# Fitting a nanobody to a cyclic nucleotide-binding domain-containing protein

An exposed β-strand poses a mixed chemical problem: its backbone offers hydrogen bonds, while its side chains set nonpolar surface beside charged groups. The site on this target, a bacterial cyclic nucleotide-binding domain-containing protein, was of that kind. All structures, and all judgments of whether a change helped or hurt binding, were computed rather than measured.

Target sequence: MKLQTSLDSQNLNSEKRPWGSFKEIYKNELINVKVIKVNPKSKLSLQSHKKREEHWIIEQGYARVTLNKEKIYLEKGQQVHIPQGAIHRLENTHHTDQLVVIEIQQGSYFGEDDITRYEDDYNRA

Starting nanobody: QVQLQESGGGLVQAGGSLRLSCAASGTTFSTKSMGWYRQAPGKEREFVAAISRSGYTYYADSVKGRFTISRDNAKNTVYLQMNSLKPEDTAVYYCAVGRIIATTTSRVDYWGQGTQVTVSS

Predicted complex (target, then binder):
């Protein structure tokens, strides 16, 4: 794979969100890598996206993952693949521990306007 | 050559208790997640409870507060303590081993033979 040499790989974002935060740690035209931190008893929106797939690797804590109609339970060192177009949600059901996830996005487009949100506890749908 | 052997099933009156055991051979138990699923006649096999390799436990809503899963890694054994049993708990109970705990059966790597639990009213 030939890495993109454009300045896009240098525009790394970090944002706080009502459920926690994320930080981009590597990005080019083919791949976007994020560290996602999820507060206790918090969850991201139930969502899908058309132009990318994702891989989630649990670095710390315990995750409940919705993937289509399935619930998957992960802990440190475990991972799940989110296929392109799949309906998914990341949730920290633990009362006190933070959840830390490495998210690797692969595909043709990583913009937030590719995200369809179905349920959002923070009124972003 | 992984083998799972359940025991402890039987007939019990409603409100009673049973303890299921599942002994594993041919694998290192401490690196696996273990669980219990059940299948009533005419129904699909459903998730009951699981315990992760680190010891974290998960329960279906229908059994939470009544069932307790535990593991003994030295004996390569997982247990399901079933209290306050109801007729709707009647099913064949299957021990399961997998790398990942999920509500579907597709992520189970190995199944036991099953043990019948019958709860009479």
């Amino acid at each position: 794979m030939k890495l993109q040499t454009s300045l896009d790989s240098q525009n790394l974002n970090s944002e706080k969100r009502p459920w926690g935060s994320f930080k981009e740690i590597y990005k080019n035209e083919l791949i976007n890598v994020k560290v996602i931190k999820v507060n206790p008893k918090s969850k991201l929106s139930l969502q899908s996206h058309k132009k990318r797939e994702e891989h989630w690797i649990i670095e710390q804590g315990y995750a409940r993952v919705t993937l289509n109609k399935e619930k998957i339970y992960l802990e440190k060192g475990q991972q799940v693949h989110i296929p392109q177009g799949a309906i998914h949600r990341l949730e920290n059901t633990h009362h006190t521990d933070q959840l830390v996830v490495i998210e690797i996005q692969q595909g043709s487009y990583f913009g937030e306007d590719d995200i369809t949100r179905y349920e959002d506890d923070y009124n972003r749908a | 050559q992984v083998q799972l052997q359940e025991s402890g099933g039987g007939l019990v009156q409603a409100g009673g208790s049973l303890r299921l055991s599942c002994a594993a051979s041919g694998t290192t138990f401490s690196t696996k997640s273990m669980g219990w699923y059940r299948q009533a006649p005419g129904k699909e096999r459903e998730f009951v409870a699981a315990i992760s390799r680190s010891g974290y436990t998960y329960y279906a809503d229908s059994v939470k507060g009544r069932f307790t899963i535990s593991r003994d890694n030295a004996k390569n054994t997982v247990y399901l303590q079933m209290n306050s049993l109801k007729p709707e708990d009647t099913a064949v109970y299957y021990c399961a081993v997998g790398r990942i705990i999920a509500t579907t059966t597709s992520r189970v790597d190995y199944w036991g033979q099953g043990t019948q639990v019958t709860v009479s009213s």

Residues are numbered sequentially along each chain, without an antibody numbering scheme. In the starting model, the binder's CDR3 loop paired its backbone with target K71 and Y73, while CDR2 reached target Y62 and E75. Each mutant was made from the baseline, the best design so far, and compared with it.

## The CDR2 and CDR3 contact surfaces

The first mutant modeled was A102E, and it appeared to impair binding severely. Binder A102 had rested against target E70 and I72, whereas the mutant could not be placed reliably. A larger, negative side chain beside E70 probably brought crowding and repulsion.

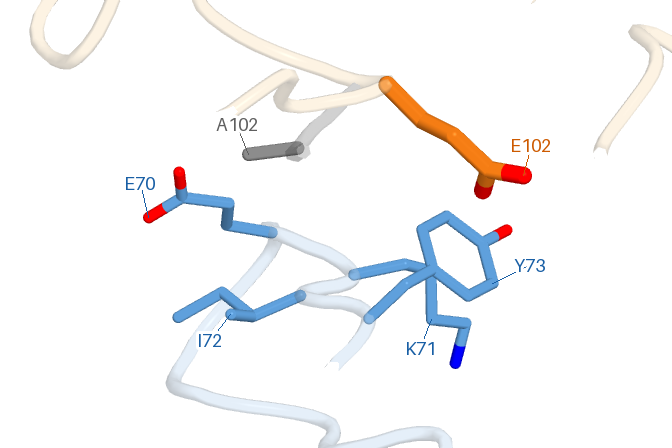
A102E laid onto the earlier design's pose, with the old side chain gray, the new one orange, and target E70, K71, I72 and Y73 blue. These views use one predicted model apiece and draw its polar contacts as dashes; some don't hold up in repeat predictions, and the text doesn't count them.

With Y56V, I100L and R107L, the modeled complex seemed more loosely bound. Binder L100 reached target I72 and Q78 as well as L74, but V56 no longer touched target H94, and L107 gave up the salt bridge to target E70. Losing that charge pair was a plausible cost, though no change was isolated.

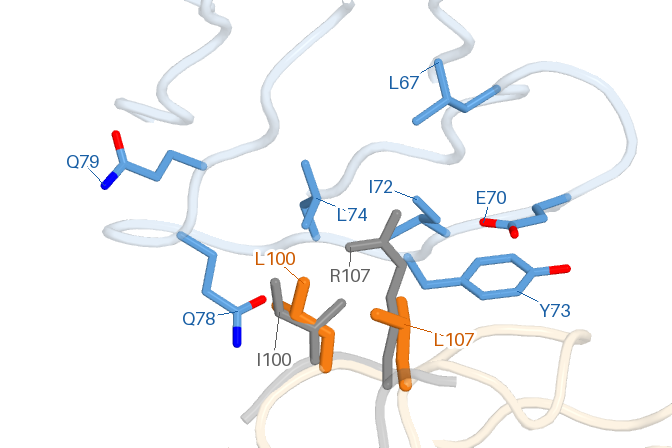
I100L and R107L beside target E70, I72, L74 and Q78.

In predicted binding, S52D was a step backward from the baseline. Serine had hydrogen-bonded to target E75; aspartate instead put a negative charge beside it, and binder R53 lost its hydrogen bond to the target K76 backbone. Repulsion likely unsettled the loop.

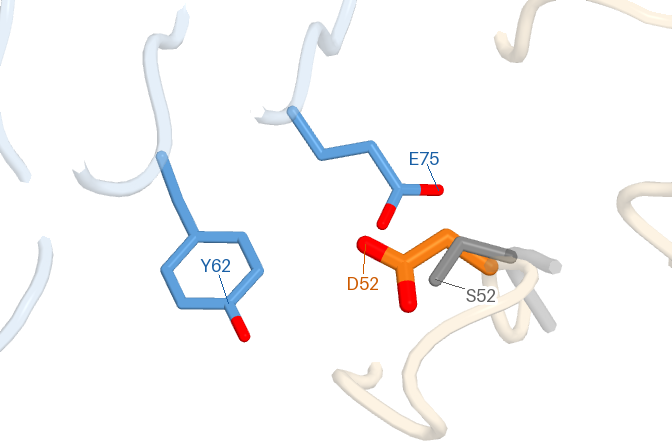
S52D beside target Y62 and E75.

Next came Y58R with S106L, which was predicted to worsen binding greatly. Binder Y58 had lain against target Y73, while S106 only grazed target E70. No dependable arrangement emerged for the mutant, so loss of the aromatic contact was only a suspected cause. The starting design remained the baseline.

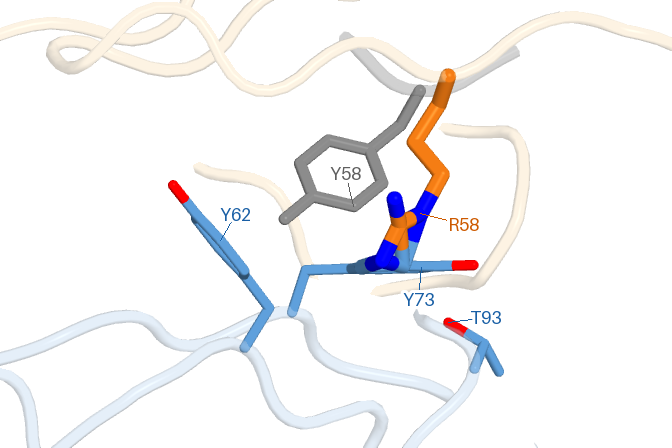
Y58R beside target Y62, Y73 and T93.

For T104S, the computed consequence for complex formation was a gain. Serine still touched target E70 but lacked threonine's hydrogen bond to it, and binder A102 also lost contact with E70. These losses did not explain the improvement. The mutant became the baseline.

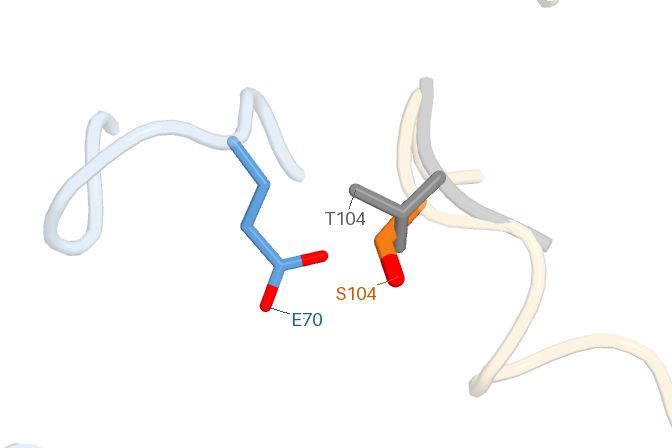
T104S beside target E70.

## Around target Y73 and Y62

Modeling I101V appeared to leave binding essentially unaffected. Valine, one carbon shorter but also β-branched, kept both the backbone hydrogen bond and the packing with target Y73. The extra carbon seemed dispensable, and the baseline stayed as it was.

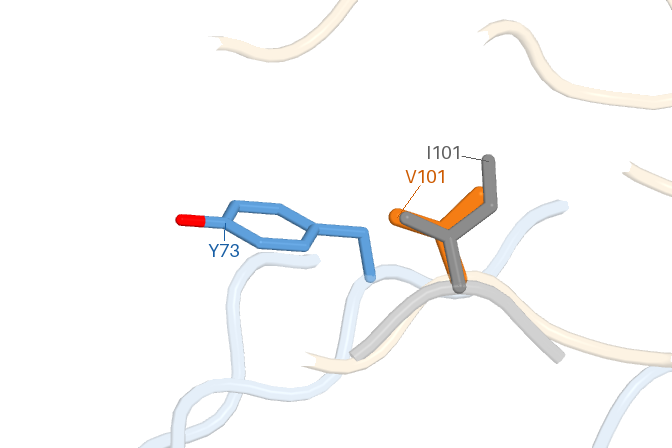
I101V beside target Y73.

With Y56R and I101V together, the predicted complex seemed more tightly bound. Binder V101 again preserved the contacts with target Y73. Binder R56 touched target Y62 but no longer H94, and binder R107 lost contact with target I72. Because I101V alone had been neutral, Y56R was the likely source of the gain, though the contacts did not show why. Both changes entered the baseline.

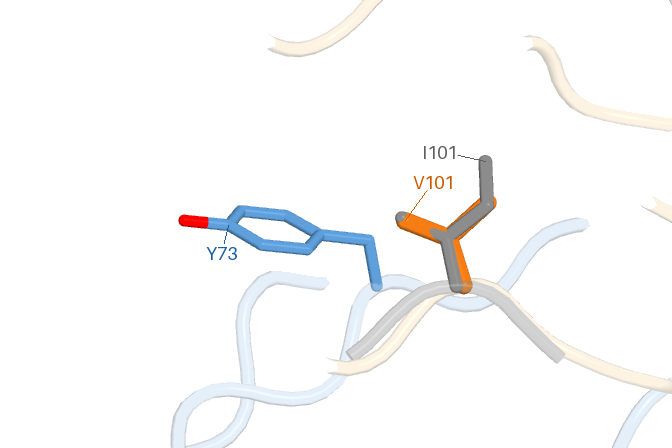
I101V, from the double mutant, beside target Y73.

The combination of S52Y, S54Y and R56I was a large step backward in predicted binding. Binder I56 still met target Y62, and Y52 made new hydrogen bonds to target Q78 and the Y73 backbone. However, the hydrogen bonds from both serines to target E75 vanished, as did binder R53's contacts with target K76 and Q78. The bulky rings may have disrupted a compact polar network.

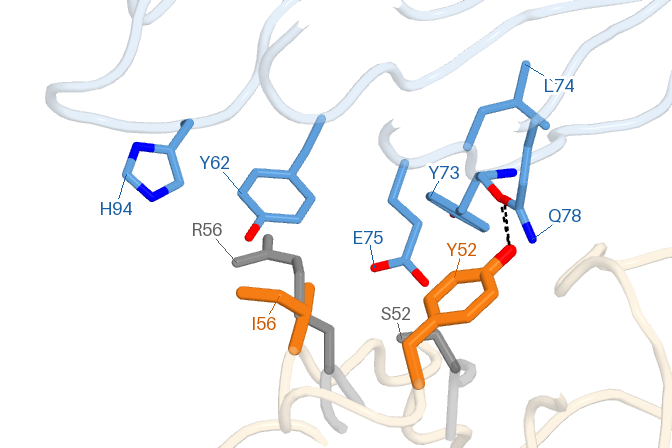
S52Y and R56I beside target Y62, Y73, E75 and Q78.

## CDR3 along the target strand

The mutant carrying R99D, I100V and A102S was predicted to improve binding. Binder D99 kept the hydrogen bond to target Q78, made through the binder's backbone, and V100 still covered target I72, L74 and Q78. Binder S102 traded alanine's contact with I72 for a hydrogen bond to target E70, while binder R107 regained packing against both. A small hydroxyl plausibly suited the carboxylate, but the credit could not be divided. All three changes joined the baseline.

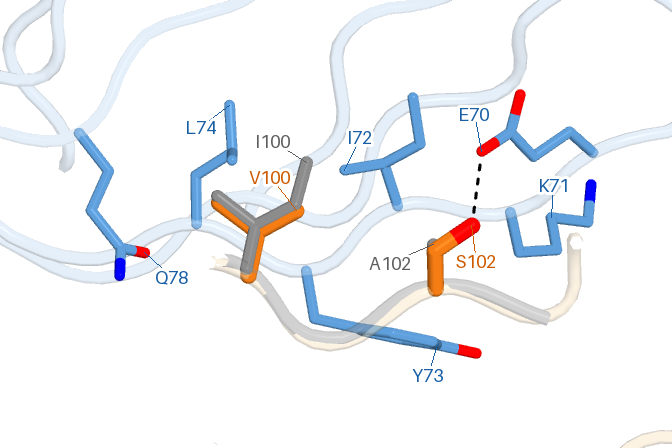
I100V and A102S beside target E70, I72, L74 and Q78.

The computed consequence of V101F was a large loss of binding. The backbone hydrogen bond to target Y73 survived, but phenylalanine did not reproduce valine's packing there, and binder V100 lost touch with target I72. New contacts from binder S102 to target E70 and I72 evidently did not compensate. The ring was probably too large to sit where valine and isoleucine had.

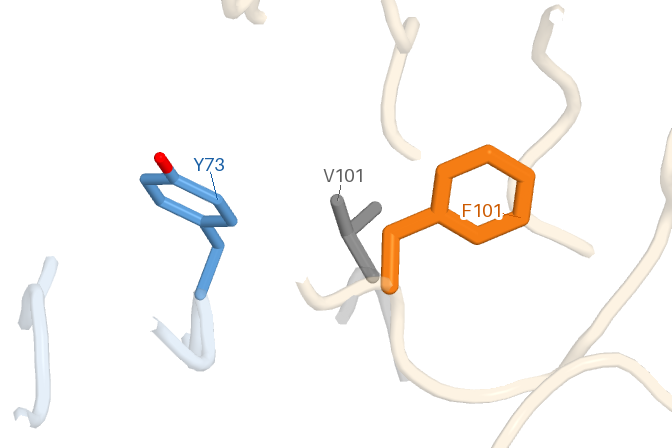
V101F beside target Y73.

When V101P was modeled, it appeared to impair binding. Proline retained both the hydrogen bond and the packing with target Y73, and binder S102 added a hydrogen bond to the target K71 backbone, so the contacts offered no explanation. Proline's restricted backbone may have suited the extended loop poorly.

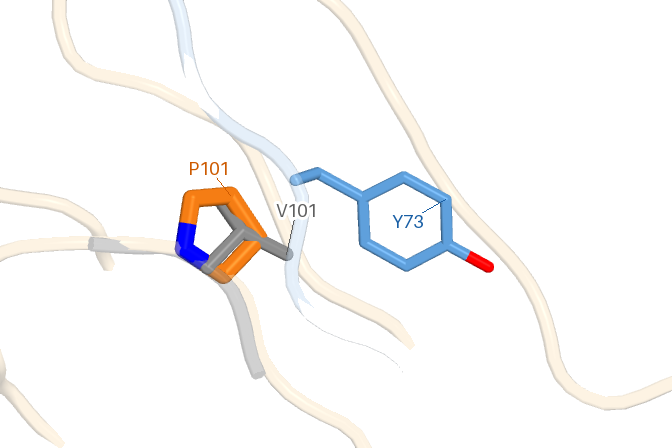
V101P beside target Y73.

With V100N, the modeled complex seemed far more loosely bound. Asparagine kept contact with target L74 and hydrogen-bonded to the target Q79 backbone, but abandoned I72 and Q78; binder T103 also stopped packing against target K71. This single change suggested that nonpolar coverage here was worth more than an added hydrogen bond.

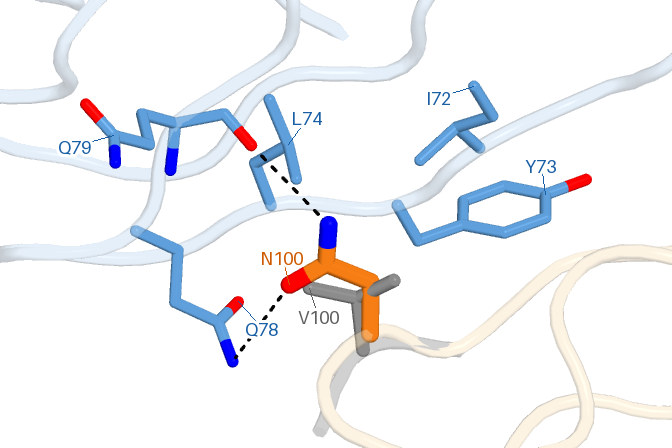
V100N beside target I72, L74, Q78 and Q79.

## The target carboxylates E70 and E75

In predicted binding, V101I with R107M fell behind the baseline. Binder I101 held the same contacts with target Y73, but M107 touched only target I72, forfeiting the salt bridge to E70. Binder V100 also lost contact with target I72 and Q78. Since isoleucine and valine had earlier been interchangeable at 101, removal of the arginine was the likelier cause.

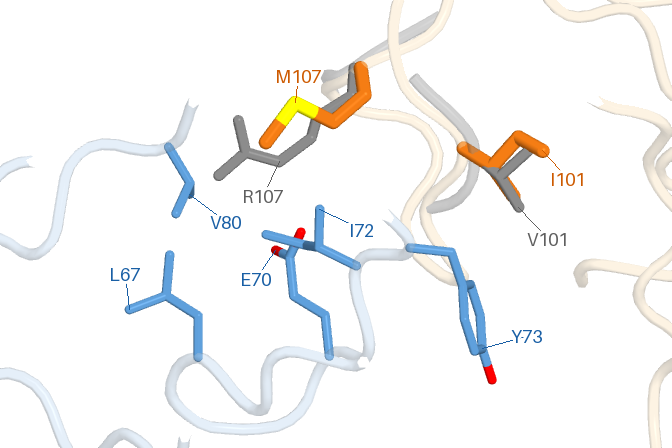
V101I and R107M beside target E70, I72 and Y73.

Pairing D99N with S102D tended to worsen computed binding. Binder N99 preserved the backbone hydrogen bond to target Q78. Binder D102 replaced serine's hydrogen bond to target E70 with a close approach of like charges, and binder S104 and R107 no longer packed against E70. Repulsion would fit both this result and A102E, although D99N could have contributed.

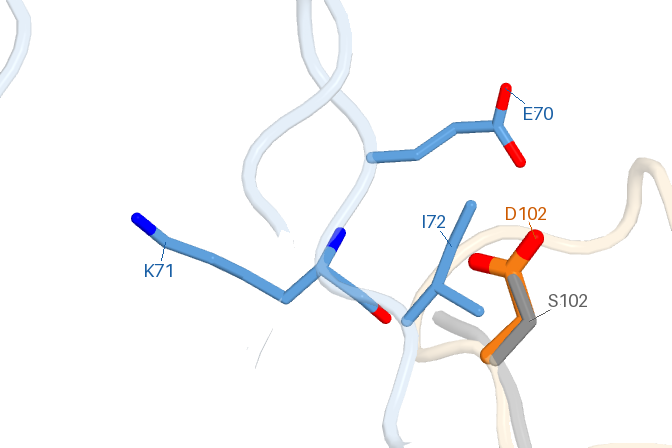
S102D beside target E70, K71 and I72.

For S52R with S54D, the predicted effect on complex formation was a loss. Binder R52 gained a salt bridge to target E75 and hydrogen bonds to target Q78 and the Y73 backbone. Binder D54, however, set a negative charge where serine had bonded to E75, and binder R53 released target K76 and Q78. These costs seemingly outweighed the new bonds, and the baseline was retained.

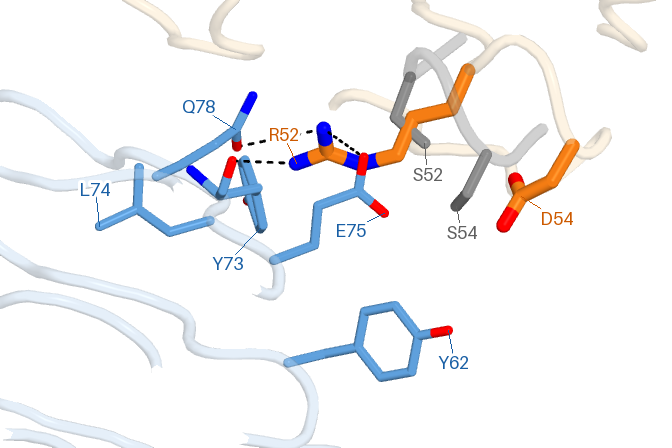
S52R and S54D beside target Y73, E75 and Q78.

## The whole interface

The best design carried Y56R, R99D, I100V, I101V, A102S and T104S. It was predicted to bind far better than the starting nanobody, and its interface was modeled with confidence.

Final sequence: QVQLQESGGGLVQAGGSLRLSCAASGTTFSTKSMGWYRQAPGKEREFVAAISRSGRTYYADSVKGRFTISRDNAKNTVYLQMNSLKPEDTAVYYCAVGDVVSTSTSRVDYWGQGTQVTVSS

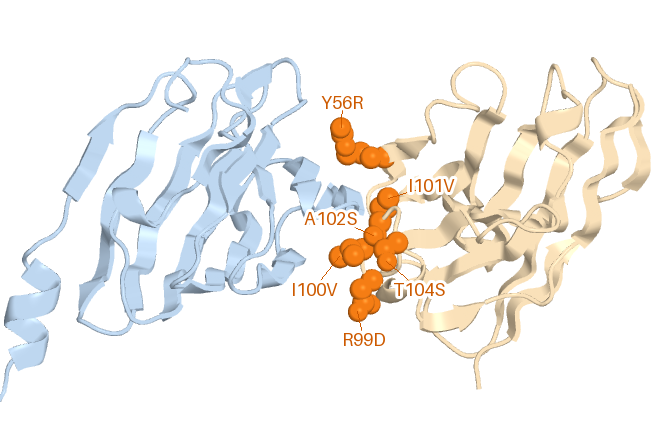
The final complex, with the target pale blue, the binder pale orange, and side chains that differ from the start as orange spheres.

The predictions favored a CDR3 whose backbone at 101 and 103 paired with target Y73 and K71. Binder position 100 was best served by a compact nonpolar side chain over target I72 and L74, and 101 by valine or isoleucine. Around target E70, the favored design had serines at 102 and 104 and a salt-bridging arginine at 107. In CDR2, it had serines at 52 and 54 bonding to target E75, R53 reaching the target K76 backbone, arginine at 56 against target Y62, and tyrosine at 58 against target Y73.

The predictions argued against acidic side chains at binder 52, 54 and 102, next to the target's glutamates, although aspartate was accommodated at 99. They also disfavored asparagine at 100 and phenylalanine or proline at 101. On the weaker evidence of combined changes, they discouraged tyrosines at 52 and 54, arginine at 58, and nonpolar replacements for R107.